# Nanobody design against coenzyme PQQ synthesis protein D

The target was coenzyme PQQ synthesis protein D from Pseudomonadota.

Target sequence: MPSRVARRTRRVTAHHRRTQKGRHAMMPMPADAGPSARPRLSQLFRLHWEPGERVYVLRYPQGMVKLNPSAGEILSRCDGTRELDEIIDELEALFGASGLAPDVYRFIDHARQRGWLD

Starting nanobody, numbered sequentially along the chain: QVQLVETGGGLVQAGGSLRLSCAASGNTIGLYDMGWYRQAPGKQRELVAAIYHRDITDYADSVQGRFTISRDNAKNAVYLQMNSLTPEDTAVYFCNARKLSFNPEEKGPNYWGQGTQVTVSS

Predicted complex (target, then binder):
């Protein structure tokens, strides 16, 4: 079973005014509403919380991956309904921290490379 | 990069109580899984209690029901309330912080305090 689909898409660029959400403006994102704008877990995978082991698990037809806590919290928000800025805001509130944007961007890039995200 | 300082250890009679505190500096404890470990003379260091993100807790079987871990993010501190102490609880108690990693296949680095002695007399 293929566990990963590598697709190379053209970059999509658009410029919009972002007067209400300026705190993430240091790292511009494509404004187009393509898959990278609102990350979505690939339908090849299912994210589960395992109460007995207290971990998120990413299941696919031939196996599973146990995730560390930050990976689980990011992927649980990758349901296609949240922009990256919204995900970052939620995580900063959850962890009581600031400056998580670079970490979240890096995670998203790695997750896409692994075929976890569309 | 986080620094941890434990306080609250000491000598206590069996059946008594102590409250350990771990003050963190240099970073917010919100980015860490926090825990208490202990090491008795001649024994390996063992997990006593941990508190994870979303305040999910875990306890060693030997302390379940007697010890309570908690944290206060505003004070950047973690606590261990120890009740019904027995001489078997005598050890140096260490605060631990493991930084959350945003690489899904890695655990972050561990940081340790210097420890605080707890001695329970019979």
């Amino acid at each position: 079973m293929p566990s990963r689909v590598a697709r190379r898409t053209r970059r999509v660029t658009a410029h919009h005014r972002r007067t209400q959400k300026g705190r993430h403006a240091m790292m511009p994102m494509p404004a187009d509403a393509g898959p990278s704008a609102r990350p979505r877990l690939s339908q090849l995978f299912r994210l589960h919380w395992e109460p007995g082991e207290r971990v998120y698990v990413l299941r696919y037809p031939q196996g599973m991956v146990k995730l560390n806590p930050s990976a689980g919290e990011i992927l649980s928000r990758c349901d296609g309904t949240r922009e990256l800025d919204e995900i970052i805001d939620e995580l900063e509130a959850l962890f009581g921290a600031s400056g998580l944007a670079p970490d979240v961007y890096r995670f998203i890039d790695h997750a896409r490379q692994r075929g976890w995200l569309d | 990069q986080v620094q941890l300082v434990e306080t609250g250890g000491g000598l206590v009679q069996a059946g008594g109580s102590l409250r350990l505190s771990c003050a963190a500096s240099g970073n917010t404890i919100g980015l860490y899984d926090m825990g208490w470990y202990r090491q008795a003379p001649g024994k390996q260091r063992e997990l006593v209690a941990a508190i994870y993100h979303r305040d999910i807790t875990d306890y060693a079987d030997s302390v379940q029901g007697r010890f309570t871990i908690s944290r206060d993010n505003a004070k950047n501190a973690v606590y261990l309330q120890m009740n019904s102490l027995t001489p078997e609880d005598t050890a140096v108690y260490f605060c631990n912080a493991r930084k959350l990693s945003f690489n899904p296949e890695e655990k972050g680095p561990n940081y340790w305090g210097q420890g605080t002695q707890v001695t329970v007399s019979s």

All structures and binding effects here were computed rather than measured, and may be mistaken.

## L100->V

The binder's L100, in CDR3, rested against target P69 and F95. Taken alone, L100->V was predicted to bind less tightly than the starting design, which remained the template. Valine kept F95 but lost P69, and the binder shifted. A shorter side chain branching next to the backbone probably fitted less well.

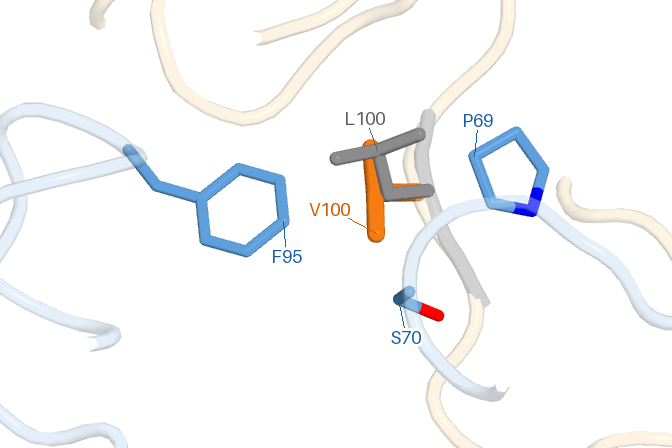
L100->V near target P69, S70 and F95, with the old side chain gray, the new one orange and target residues blue. These views use one predicted model apiece and draw its polar contacts as dashes; only those that persist from model to model count as bonds in the text.

## H53->W and E105->Q

In the binder, H53 (CDR2) touched target P69 and hydrogen-bonded to E73, while E105 (CDR3) formed a salt bridge with target R114. Modelled in complex, the mutant appeared to be a stronger binder and became the template.

W53 kept the histidine's contacts and added target W49, Y56 and F95. Q105 gave up the salt bridge and lay against target V65. The larger ring plausibly buried more aromatic surface, but neither substitution was tested alone.

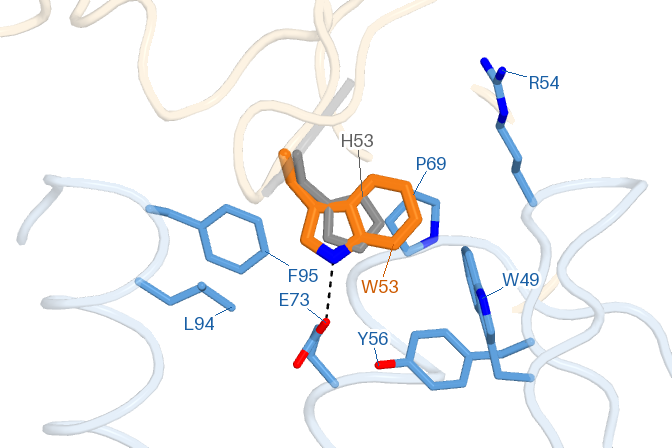
H53->W among target W49, Y56, P69, E73 and F95.

## G30->S and R54->S

The binder's G30 (CDR1) grazed target F95. Its R54 (CDR2) paired with target E73 and touched L94, although it lay near the like-charged R77. Introducing both substitutions sharply lowered predicted affinity, and the template was kept. No reliable binding arrangement emerged. Losing either the salt bridge or glycine's backbone freedom could have been responsible.

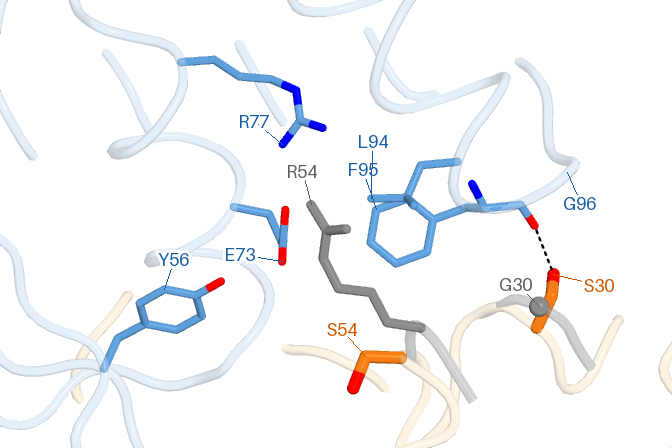
G30->S and R54->S with target E73, R77, L94 and F95.

## N103->Q

The binder's N103, in CDR3, hydrogen-bonded through its backbone to target N68. Against the template, the mutant was predicted to bind far more weakly and was dropped. That bond survived, but binder L100 lost target P69 and binder P104 lost target A71. The longer side chain may have disturbed the loop, though these small losses hardly explained so large a fall.

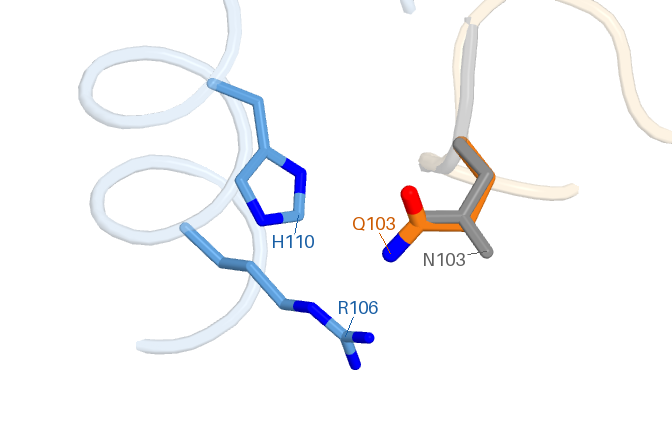
N103->Q near target R106 and H110.

## P104->M and E106->L

In the binder's CDR3, P104 sat against target A71, F107 and W116, and both P104 and E106 made backbone hydrogen bonds to target N68. The predicted change in binding was a large decrease, so the template stood. The complex could not be modelled with confidence. Removing proline may have loosened the loop, but its effect could not be separated from that of E106->L.

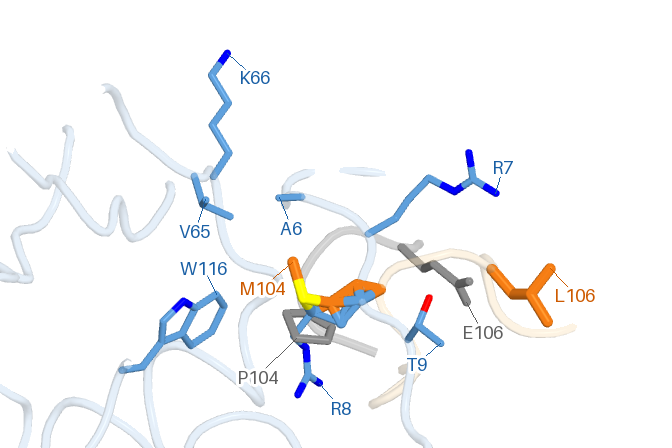
P104->M and E106->L with target V65, K66 and W116.

## D58->N

The binder's D58, in CDR2, formed a salt bridge with the target's R54. Had D58->N been adopted, the target would be expected to be held more weakly, so it was left out. Asparagine still hydrogen-bonded to that arginine, and binder T28 lost target A97. Since the two side chains are similar in size, the missing charge was the likely cause.

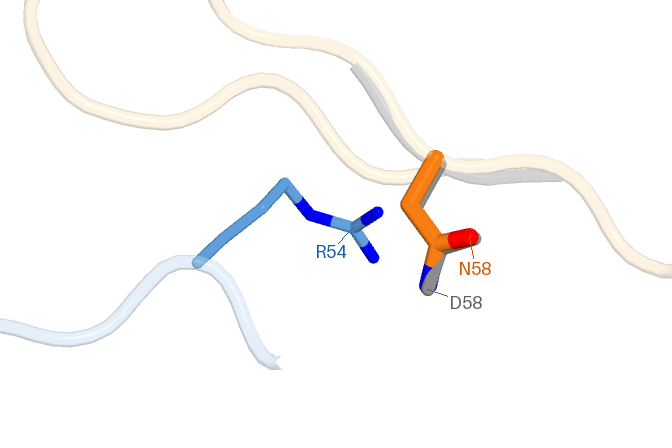
D58->N beside target R54.

## P104->L

The binder's P104 lay against target A71, F107 and W116, with its backbone bonded to N68. Taken alone, P104->L was predicted to bind much less tightly than the template and was discarded.

Leucine kept target F107 and W116 and reached R114, but lost A71 and the backbone-to-backbone bond with N68, and the binder shifted. Proline's compact, rigid ring probably set a loop shape that greasiness alone could not provide.

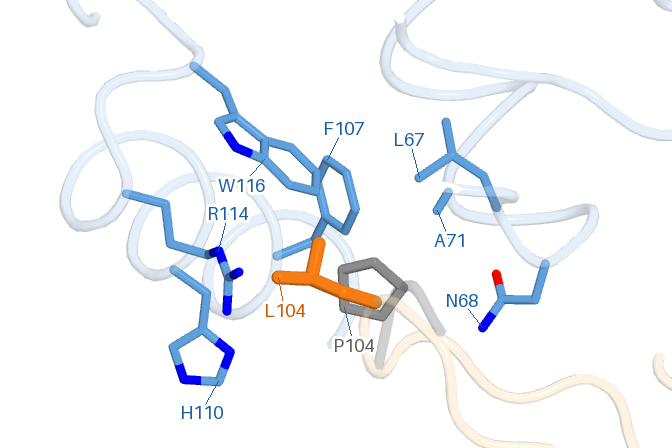
P104->L among target N68, A71, F107, R114 and W116.

## W53->V and T57->A

In the binder's CDR2, W53 contacted target W49, Y56, P69, E73 and F95, and T57 made a backbone hydrogen bond to target R54. The modelled mutant seemed a weaker binder and was not retained. V53 touched only target E73, L94 and F95, without the hydrogen bond to E73, and A57 made no lasting contact. Either loss could have mattered.

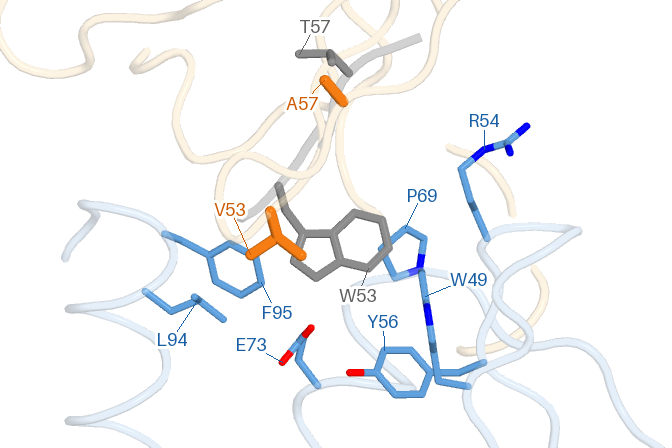
W53->V and T57->A with target W49, R54, Y56, P69, E73 and F95.

## F102->E

The binder's F102, in CDR3, nestled among target S70, I74, L100 and D103. Introducing F102->E greatly lowered predicted affinity, leaving the template unchanged. The model found no dependable placement for the binder. A carboxylate was probably ill suited to a partly hydrophobic site that already held an aspartate.

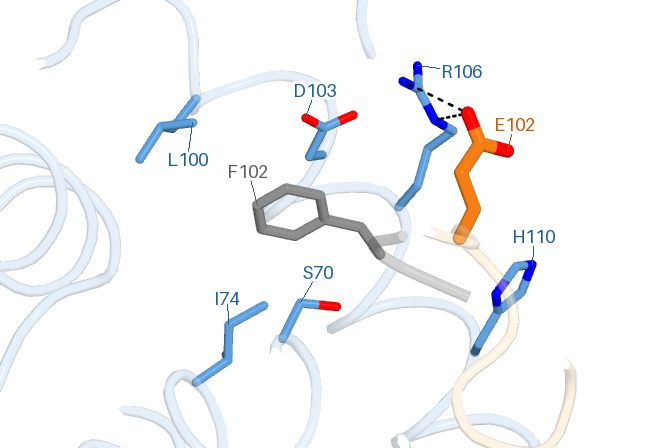
F102->E among target S70, I74, L100 and D103.

## I56->V and F102->L

The binder's I56 (CDR2) touched target W49, and its F102 occupied the site around target I74 and L100. Compared with the template, this mutant was predicted to bind far more weakly and was set aside. Its position on the target was uncertain. Both substitutions kept hydrophobic character but removed bulk, so either site may have been underfilled.

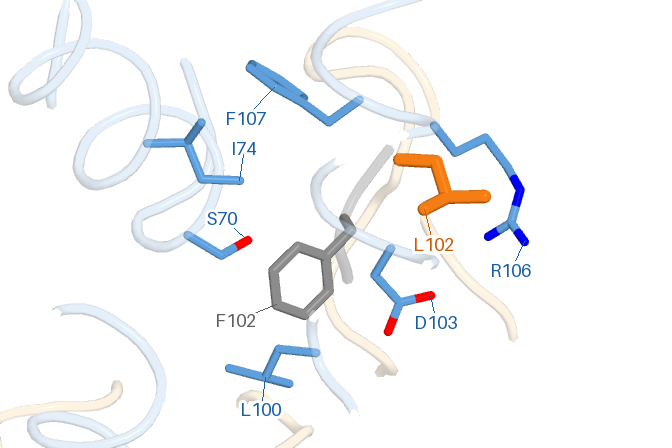
F102->L with target S70, I74, L100 and D103.

## F102->W

The binder's F102 contacted target S70, I74, L100 and D103. The computed change in binding for F102->W was a decrease, and phenylalanine stayed. Tryptophan kept these partners and added target F95, while binder L100 lost target P69. The site seemed to accommodate an aromatic ring, with the larger one perhaps displacing neighbouring residues.

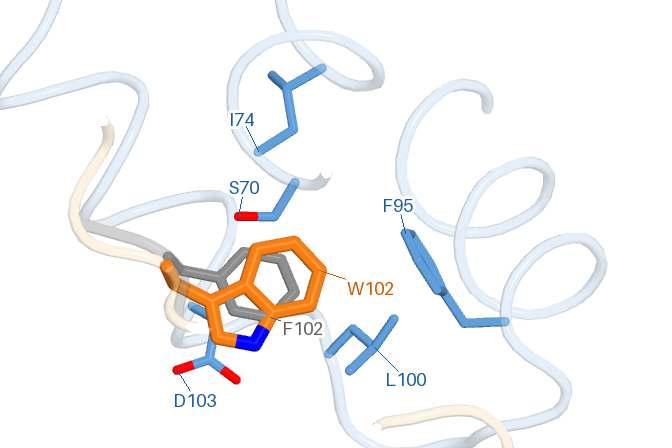
F102->W among target S70, I74, F95, L100 and D103.

## P104->W

The binder's P104 combined backbone bonding to target N68 with packing against A71, F107 and W116. With P104->W adopted, the target would be held far more weakly according to the prediction, so proline was kept.

Tryptophan lay against target V65, R114 and W116, losing A71, F107 and the bonds to N68. Binder E106 also lost its bond to N68. As with leucine, a bulkier residue apparently pulled the loop out of register.

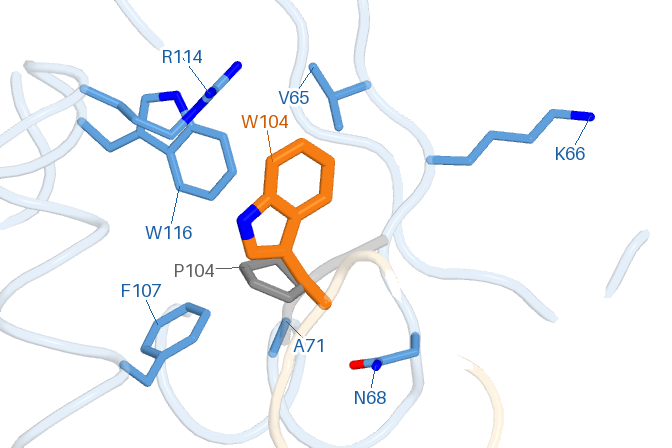
P104->W with target V65, N68, A71, F107, R114 and W116.

## G30->M and D58->Q

The binder's G30 only brushed target F95, and its D58 paired with target R54. Taken together, these substitutions were predicted to bind much less tightly than the template and were not carried forward. No convincing complex was obtained. Added bulk at position 30 and lost charge at 58 were both possible causes.

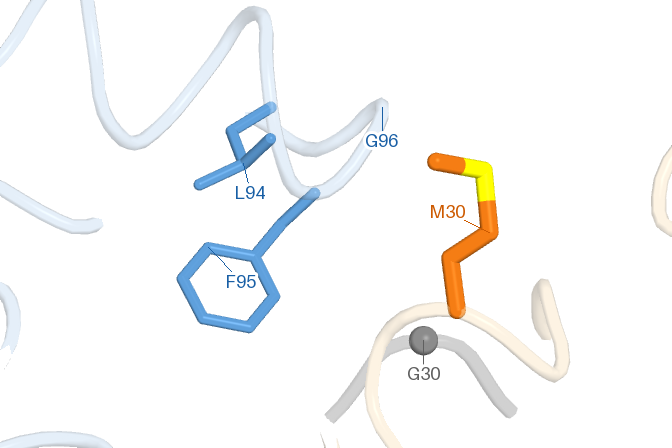
G30->M near target L94, F95 and G96.

## G30->M

The binder's G30 sat in CDR1 at the edge of target F95. In the model, the single mutant appeared a far weaker binder, and glycine was retained. Again the binder could not be placed reliably, so G30->M was enough to account for the preceding result. This position may need glycine's small size or flexibility, which would also fit the mutant containing G30->S.

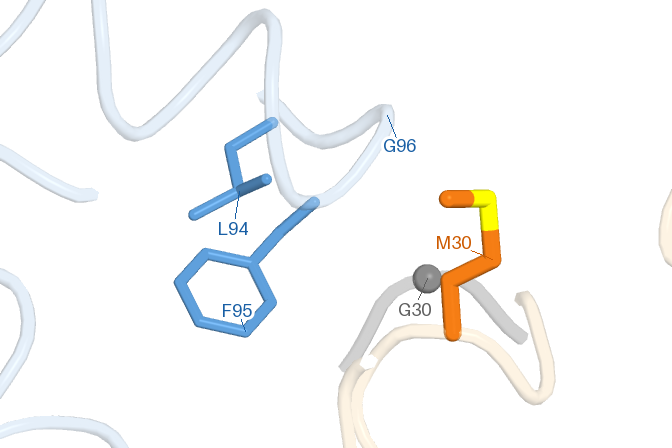
G30->M alone, beside target L94, F95 and G96.

## T28->I and D58->A

The binder's T28 (CDR1) rested on target A97, and its D58 formed the salt bridge with target R54. Introducing the pair lowered predicted affinity steeply, and the template stayed. I28 had no consistent contact, A58 scarcely reached the arginine, and binder P104 lost target A71. Losing the charge probably contributed, as with D58->N, but T28->I may have done so too.

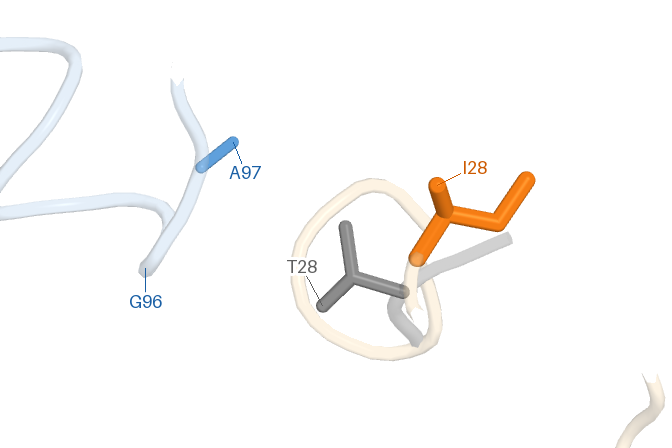
T28->I near target G96 and A97.

## I56->F

The binder's I56, in CDR2, leaned on target W49. Against the template, the mutant was predicted to bind more tightly, and it became the new template. F56 contacted both W49 and R54 of the target, although binder W53 lost target Y56. A flat aromatic ring likely suited the neighbouring tryptophan and arginine, both of which offer surfaces for stacking.

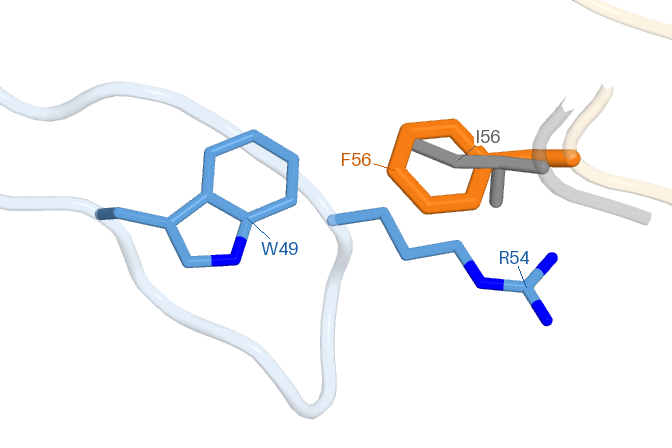
I56->F beside target W49 and R54.

## L100->Q

In this template, the binder's L100 in CDR3 packed only against target F95. The predicted change in binding for L100->Q was an increase, and the substitution was kept.

Glutamine still touched target F95, and binder L31 gained contact with it. The contacts did not fully explain the gain. Given the earlier valine result, reach and the absence of a branch beside the backbone may matter more here than hydrophobicity.

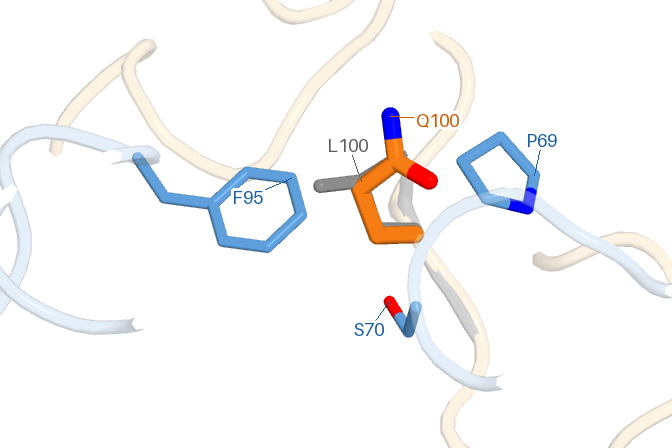
L100->Q near target P69, S70 and F95.

## Final design

The best design carried H53->W, I56->F, L100->Q and E105->Q. It was predicted to bind far better than the starting nanobody, with a confidently modelled interface.

Final sequence: QVQLVETGGGLVQAGGSLRLSCAASGNTIGLYDMGWYRQAPGKQRELVAAIYWRDFTDYADSVQGRFTISRDNAKNAVYLQMNSLTPEDTAVYFCNARKQSFNPQEKGPNYWGQGTQVTVSS

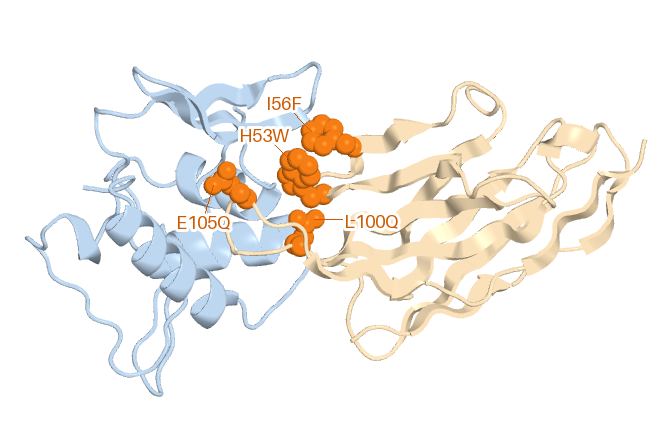
The final complex, with the target pale blue, the binder pale orange and side chains that differ from the start as orange spheres.

## What the target wants from a binder

In CDR3, the predictions favored a loop whose backbone hydrogen-bonds to target N68 through binder positions 101, 103, 104 and 106. They preferred phenylalanine at 102, against target I74 and L100, asparagine at 103, and proline at 104, against target A71, F107 and W116. Glutamine suited position 100, and the salt bridge from 105 appeared dispensable, at least alongside W53.

In CDR2, they favored aromatic residues at 53 and 56 around target W49, with W53 also reaching F95 and hydrogen-bonding to E73. Binder D58 supplied a useful negative charge opposite target R54. Binder R54 paired with target E73, although its value was never isolated. In CDR1, L31 covered target F95 and A97, and glycine was preferred at 30.

The predictions argued against bulk at 30 or 104, a neutral residue at 58, valine at 100, an acid or a larger ring at 102, and a longer side chain at 103.